# Designing a minibinder against a Tsi6 family immunity protein

The starting design is a 64-residue minibinder with three helices. Helices 1 and 3 make most of its contacts with the target, a Tsi6 family immunity protein from Weeksellaceae. All structures and binding outcomes here are predictions, with no affinity measurements behind them.

Target sequence: MNYKEVTTQKEYKNLLNELSVESKNFADKYPQVSIYKSIYNQINDIKNAISNNIRLSENEIYERYSIGAIAIKNFDCDQEIFGRKLQDVFGGLFEYWDMPEK

Starting binder: MPARLKRYRERMIKQYVYAVKNHGDFIAFFGGSSPTSESIAEDLARFEKRLDRFIESIYRRYYR

Helix 1 lies along the target's Tyr62, Gly68, Ala69 and Phe90, while helix 3 covers Ile72 and reaches the loop around Asp78. Each variant alters the binder and is compared with the incumbent, the best design so far.

## 1. Arg11Lys/Phe54His

The binder's Arg11, in helix 1, forms salt bridges with the target's Glu58 and Glu95 and lies against Tyr62, Phe90 and Phe94. Phe54, in helix 3, touches the target's Ile72, Cys77, Arg84 and Gln87. How would Arg11Lys/Phe54His change engagement with the target?

It greatly weakens predicted engagement. Lys11 keeps the positive charge but loses the salt bridges and Phe90. His54 trades Ile72 and Arg84 for hydrogen bonds to Asp78 and Gln87. Lysine may be a poor substitute for arginine's broad, flat tip, though either change could be responsible.

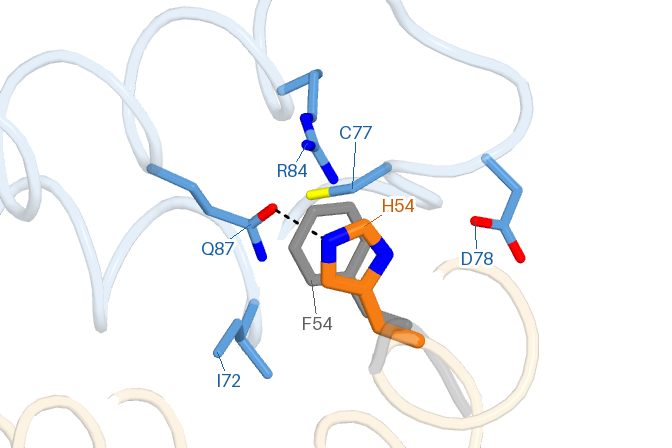
Phe54His near the target's Ile72, Cys77, Asp78, Arg84 and Gln87, with the old side chain gray, the new one orange and target residues blue. In every panel, a dashed line is a polar contact in that particular model; the text counts only contacts that most of the models share.

## 2. Phe54Gly

This change removes the side chain that meets the target's Ile72, Cys77, Arg84 and Gln87. Is binding diminished in the Phe54Gly variant?

No, predicted binding is about the same, and the incumbent stays. Gly54 only grazes Arg84, while the binder's Tyr8, His23 and Phe26 gain contacts that may compensate. The ring appears dispensable, which casts suspicion on Lys11 in variant 1 without clearing histidine.

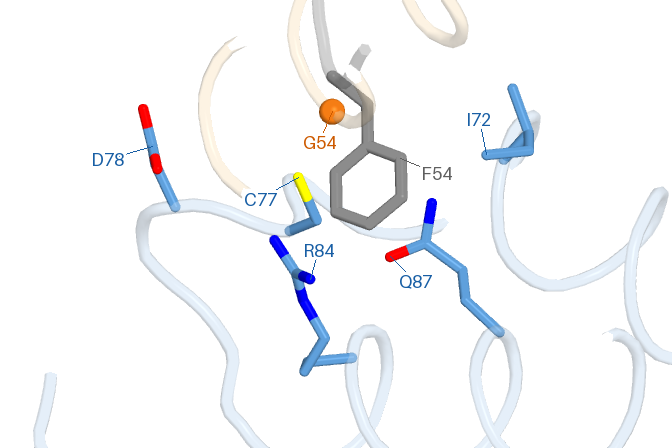
Phe54Gly beside the target's Ile72, Cys77, Asp78, Arg84 and Gln87.

## 3. Arg11Glu/Leu51Phe

The binder's Arg11 pairs with the target's Glu58 and Glu95, and Leu51, in helix 3, rests on the target's Ile72. Does the Arg11Glu/Leu51Phe variant bind more tightly than the incumbent?

No, predicted binding is far weaker. The complex cannot be modelled reliably, so its contacts are unknown. Repulsion between Glu11 and the target's glutamates is plausible, as is crowding by Phe51.

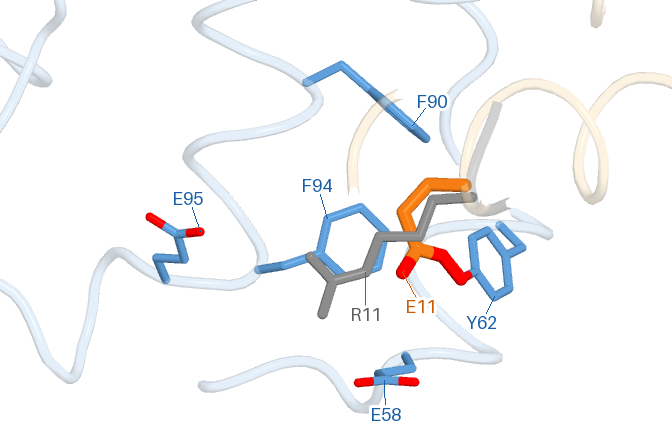
Arg11Glu with the target's Glu58, Tyr62, Phe90, Phe94 and Glu95.

## 4. Gln15Pro/Arg61Met

The binder's Gln15, in helix 1, hydrogen-bonds to the target's backbone at Tyr65, Gly68 and Ala69. Arg61, in helix 3, pairs with the target's Asp78 but sits near the like-charged Arg84. What would Gln15Pro/Arg61Met do to engagement?

Predicted engagement falls sharply. Pro15 touches the target's Tyr62 and Phe90 without any hydrogen bonds, and Met61 gives up the salt bridge. Proline also tends to disrupt the middle of a helix, making it the likelier culprit.

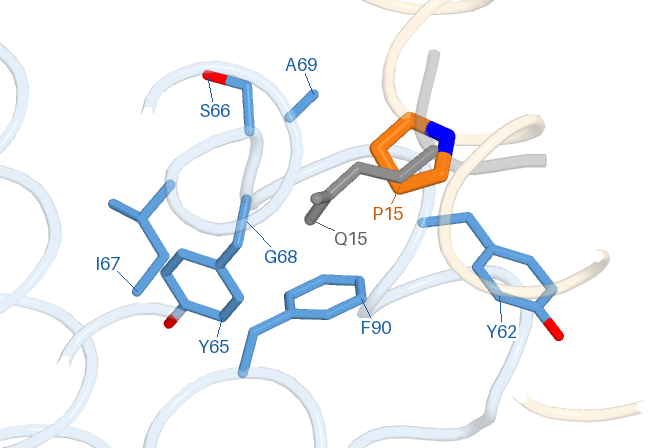
Gln15Pro near the target's Tyr62, Tyr65 to Ala69, and Phe90.

## 5. Lys14Arg/Ser34Pro

The binder's Lys14, in helix 1, leans on the target's Tyr62, while Ser34 sits in a loop with no lasting target contact. Does binding suffer in the Lys14Arg/Ser34Pro variant?

No, it is predicted to improve, and this variant becomes the incumbent. Arg14 keeps Tyr62 and adds a hydrogen bond to the target's Asn59. The binder's His23 also gains bonds to the target's backbone at Tyr62 and Glu63. Arginine's reach may help, or Pro34, still away from the target, may stiffen its loop.

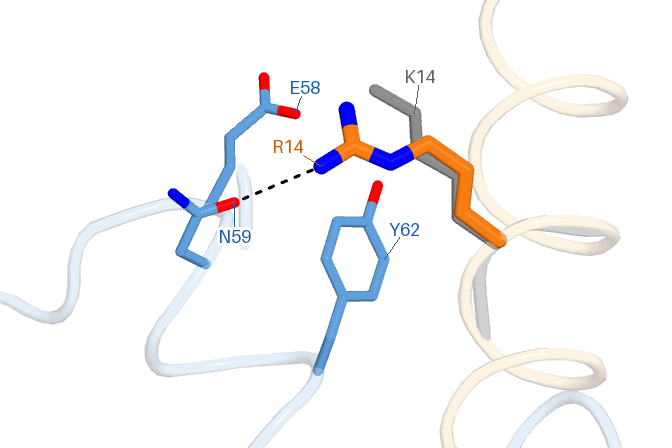
Lys14Arg beside the target's Glu58, Asn59 and Tyr62.

## 6. Met12Leu

The binder's Met12, in helix 1, covers the target's Gly68, Ala69, Ile72 and Phe90. Is the Met12Leu variant a tighter binder than the incumbent?

Yes, it is predicted to bind more tightly and is carried forward. Leu12 touches only Gly68 and Phe90, and the binder's Arg11 loses its bridge to Glu95, so the contacts do not explain the gain. Leucine is less flexible than methionine and may cost less to fix against this nonpolar patch.

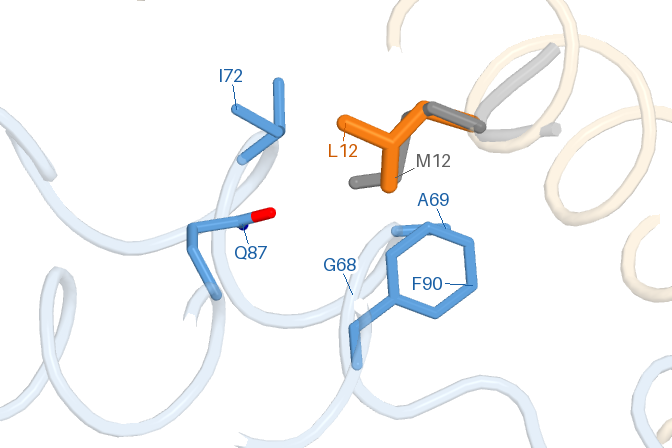
Met12Leu among the target's Gly68, Ala69, Ile72, Gln87 and Phe90.

## 7. Ile40Ala

The binder's Ile40, in helix 3, has no persistent contact with the target. How would Ile40Ala affect engagement?

It weakens modelled engagement considerably. Ala40 makes no steady contact either, but the binder shifts, and its Gln15 and His23 lose their contacts with the target's Tyr62. Isoleucine probably supports the binder's own fold, holding the interface residues in position.

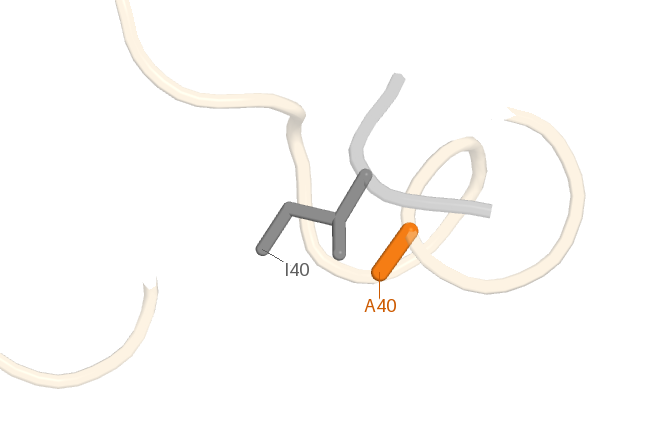
Ile40Ala, with no target residue close enough to be drawn.

## 8. Phe26Leu/Arg50Leu

The binder's Phe26, in helix 2, meets the target's Ala69, Ile70 and Lys73. Arg50, in helix 3, hydrogen-bonds to the target's backbone at Ile72 and Phe75. Is binding reduced in the Phe26Leu/Arg50Leu variant?

No, computed binding is about level, and the incumbent is retained. Leu26 loses steady contact, and Leu50 touches Ile72 without hydrogen bonds. The binder's Phe29 now reaches Ala69, perhaps compensating. Neither original side chain seems essential, although opposing effects could cancel.

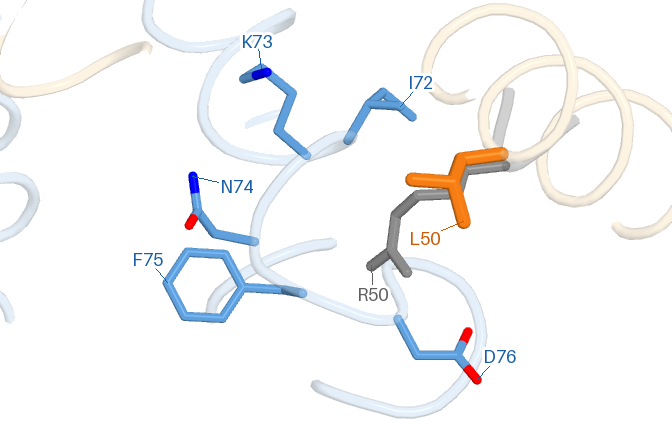
Arg50Leu beside the target's Ile72 to Asp76.

## 9. Arg4Pro/Ile58Leu

The binder's Arg4, early in helix 1, forms a salt bridge with the target's Glu5. Ile58, in helix 3, makes no regular target contact. Does the Arg4Pro/Ile58Leu variant bind more tightly than the incumbent?

Yes, predicted binding is tighter, and both changes are kept. Pro4 rests against the target's Tyr3, and Leu58 brushes Tyr3 and Arg84. The binder's own Tyr62 gains hydrogen bonds to the target's Glu5 and Arg84. Proline is often tolerated in a helix's first turn, and together the changes may seat the binder better against the target's N-terminal segment.

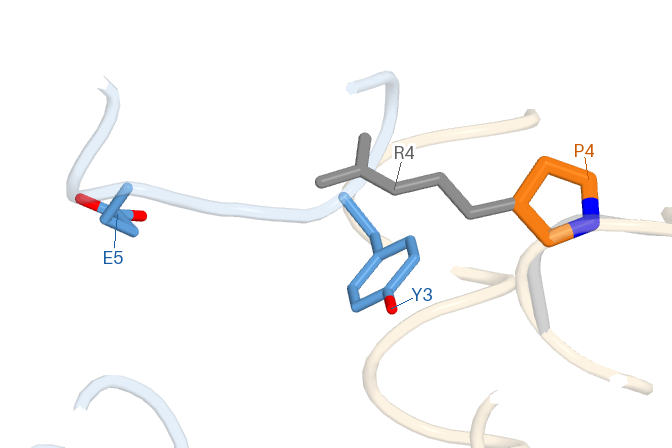
Arg4Pro next to the target's Tyr3 and Glu5.

## 10. Leu5Glu/Arg11Leu

In helix 1, the binder's Leu5 touches the target's Tyr3, while Arg11 pairs with Glu58 and lies against Phe90 and Phe94. How would Leu5Glu/Arg11Leu alter engagement?

Predicted engagement becomes much weaker. Glu5 of the binder leaves Tyr3, as does Pro4. Leu11 touches Glu58 and Phe94 but cannot form a salt bridge. Both changes look mismatched, one putting charge beside an aromatic ring and the other removing it beside an acid.

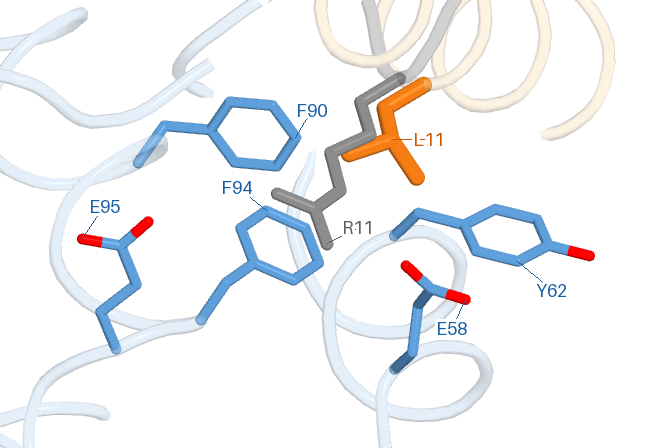
Arg11Leu with the target's Glu58, Tyr62, Phe90, Phe94 and Glu95.

## 11. Arg11Met/Tyr62Ile

The binder's Arg11 bridges to the target's Glu58. The binder's Tyr62, in helix 3, touches the target's Asn2 and Tyr3 and hydrogen-bonds to Glu5 and Arg84. Is binding diminished in the Arg11Met/Tyr62Ile variant?

Yes, the prediction is for much weaker binding. Met11 keeps Phe90 and Phe94 but loses the salt bridge, and Ile62 retains only Tyr3. Nonpolar contact apparently cannot replace the polar bonds, though the loss cannot be divided between the two sites.

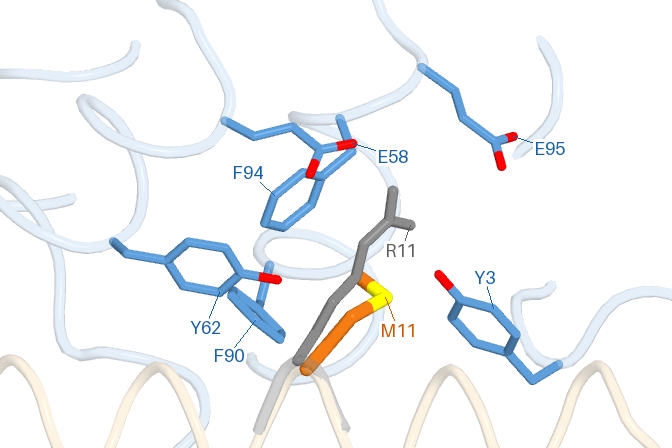
Arg11Met with the target's Tyr3, Glu58, Tyr62, Phe90, Phe94 and Glu95.

## 12. Gln15Phe/Phe26His

The binder's Gln15 bonds to the target's backbone at Tyr65, Gly68 and Ala69, and Phe26 touches Ala69, Ile70 and Lys73. Does the Gln15Phe/Phe26His variant hold the target more tightly than the incumbent?

No, modelled binding is far weaker. Phe15 still meets Tyr65, Ser66 and Ala69 but makes no hydrogen bonds. His26 trades its old contacts for a bond to the backbone of the target's Glu63. Since variant 8 tolerates losing Phe26, the missing glutamine amide is the more probable cause.

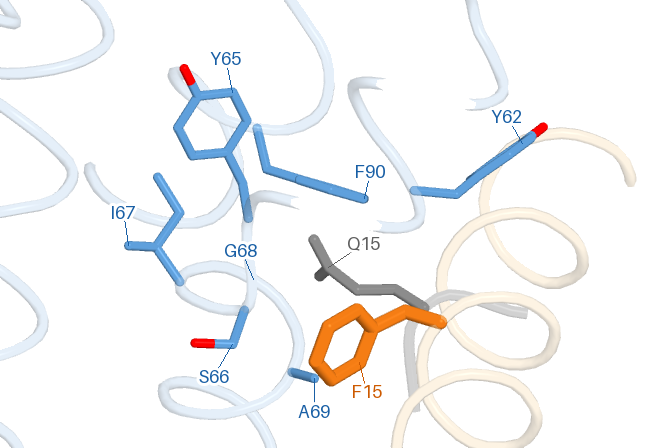
Gln15Phe near the target's Tyr62, Tyr65 to Ala69, and Phe90.

## 13. Phe26Ala/Asp43Asn

The binder's Phe26 touches the target's Ala69, Ile70 and Lys73, and Asp43, in helix 3, forms a salt bridge with that same lysine. What effect would Phe26Ala/Asp43Asn have on engagement?

It weakens predicted engagement. Neither new residue keeps a steady target contact. Asparagine resembles aspartate in shape but lacks its charge, so the lost bridge may matter. Alanine may also leave a gap that leucine fills in variant 8.

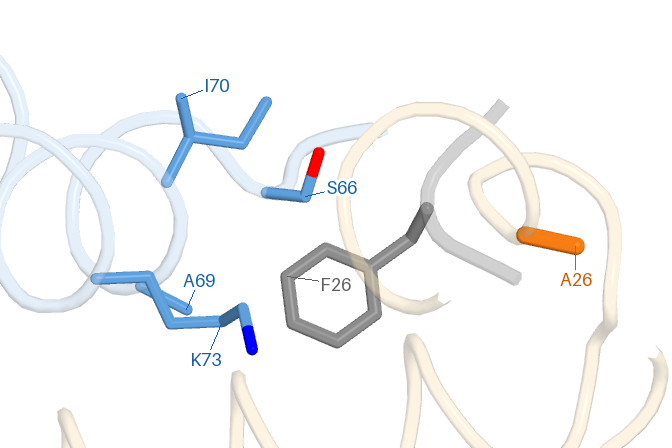
Phe26Ala beside the target's Ser66, Ala69, Ile70 and Lys73.

## 14. Phe26Ala/Asp43Arg

The same binder residues, both partners of the target's Lys73, change again, this time with the charge at position 43 reversed. Is binding lowered in the Phe26Ala/Asp43Arg variant?

Yes, it is predicted to be weaker. Ala26 and Arg43 both lack lasting target contacts. Reversing the charge fares broadly like neutralizing it, which could reflect the missing salt bridge or the alanine both variants share.

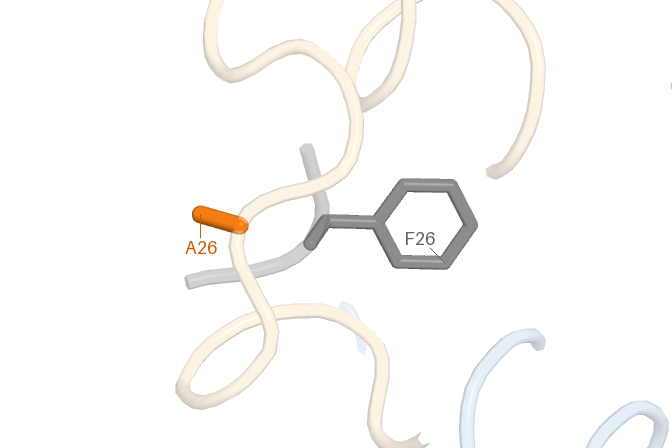
Phe26Ala, with the old binder laid onto the new pose and no target residue near enough to be drawn.

## 15. Ile27Leu

The binder's Ile27, in helix 2, does not consistently touch the target. Does the Ile27Leu variant bind more tightly than the incumbent?

No, predicted binding is essentially unchanged, so the incumbent stands. Leu27 also stays off the target, and the binder's His23 loses its bond to the backbone of Glu63. Similar size and hydrophobicity probably make the swap easy to accommodate.

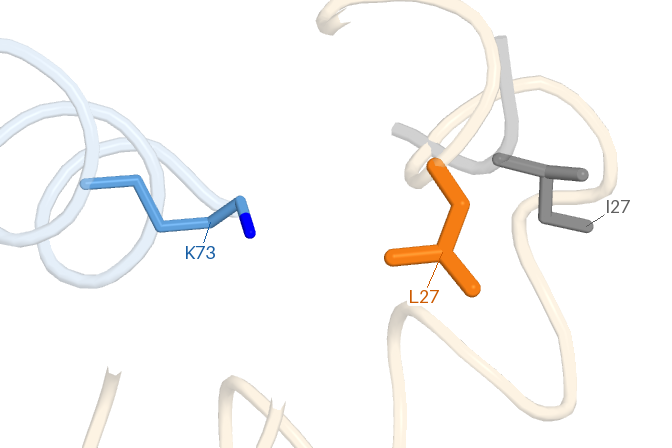
Ile27Leu with the target's Lys73.

## 16. Leu5Glu/Leu12Ile

The binder's Leu5 rests on the target's Tyr3, and Leu12 on Gly68 and Phe90. How would Leu5Glu/Leu12Ile change engagement?

It markedly weakens predicted engagement, despite added salt bridges from the binder's Arg11 and Arg53. Ile12 keeps leucine's partners, but the binder's Glu5 and Pro4 lose Tyr3. This echoes variant 10 and points toward Leu5Glu, though isoleucine's branching may also suit the helix less well.

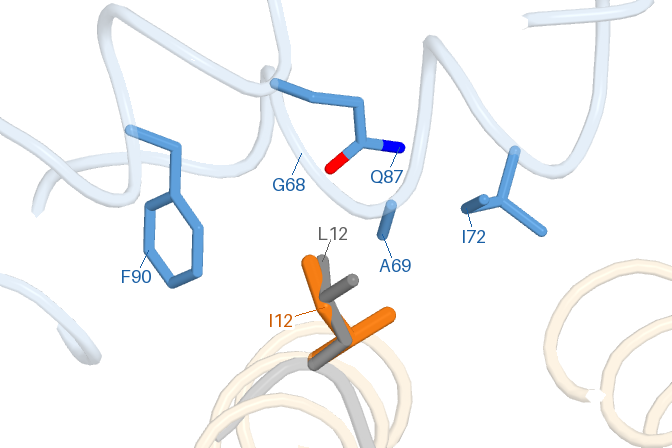
Leu12Ile among the target's Gly68, Ala69, Ile72, Gln87 and Phe90.

## 17. Phe29Tyr/Leu58Tyr

The binder's Phe29, in helix 2, meets the target's Ile35, Ile70 and Lys73, while Leu58 lightly touches Tyr3 and Arg84. Is binding diminished in the Phe29Tyr/Leu58Tyr variant?

Yes, computed binding drops steeply. Tyr29 gains a hydrogen bond to the target's Asn74 but loses Ile70, and Tyr58 bonds to the target's Glu5. Meanwhile the binder's Pro4, Leu5 and Tyr8 all lose Tyr3. The bulkier Tyr58 may disturb that cluster, at a cost the new bonds do not repay.

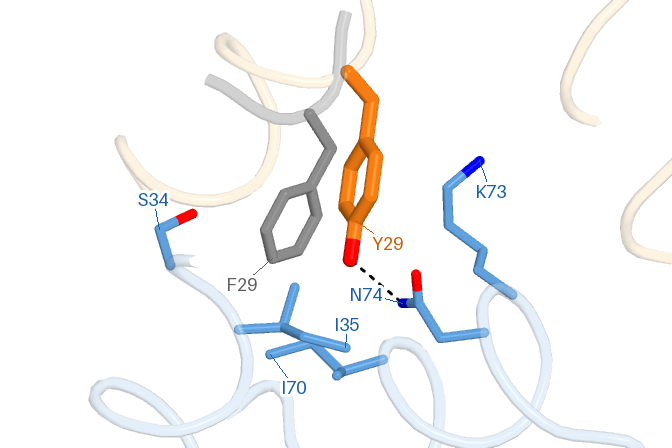
Phe29Tyr near the target's Ser34, Ile35, Ile70, Lys73 and Asn74.

## The resulting design

The best design is variant 9, carrying Arg4Pro/Met12Leu/Lys14Arg/Ser34Pro/Ile58Leu. It is predicted to bind far better than the starting design, and its interface is modelled with confidence.

Final binder: MPAPLKRYRERLIRQYVYAVKNHGDFIAFFGGSPPTSESIAEDLARFEKRLDRFIESLYRRYYR

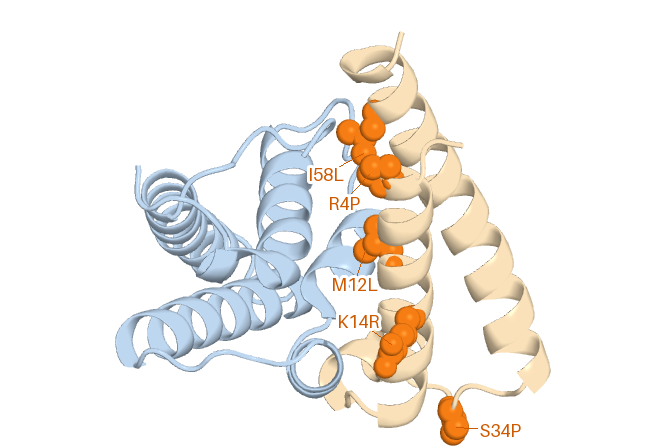
The final complex, with the target pale blue, the binder pale orange and side chains that differ from the start as orange spheres.

## What this target wants from a binder

The predictions favor an interface built around helix 1. Arginine at binder position 11 pairs with the target's Glu58 beside Phe90 and Phe94, and glutamine at 15 bonds to the target's backbone. Every variant replacing either fares far worse, though always alongside a second change. Leucine is preferred to methionine at 12, over the target's Gly68 and Phe90. Arginine at 14, reaching Asn59, is favored together with proline at 34.

At the edges, the predictions favor nonpolar residues at binder positions 4, 5 and 58 around the target's Tyr3, and tyrosine at 62 for Glu5 and Arg84. Near the target's Lys73, they favor aspartate at 43 with sizeable hydrophobic residues at 26 and 29. These preferences also rest on paired changes. Positions 27, 50 and 54 appear more forgiving.

The predictions argue against shrinking the binder's Ile40, even though it lies off the interface, and suggest avoiding proline in the middle of helix 1, acids at 5 or 11, and new hydrogen bonds that come at the expense of the cluster around the target's Tyr3.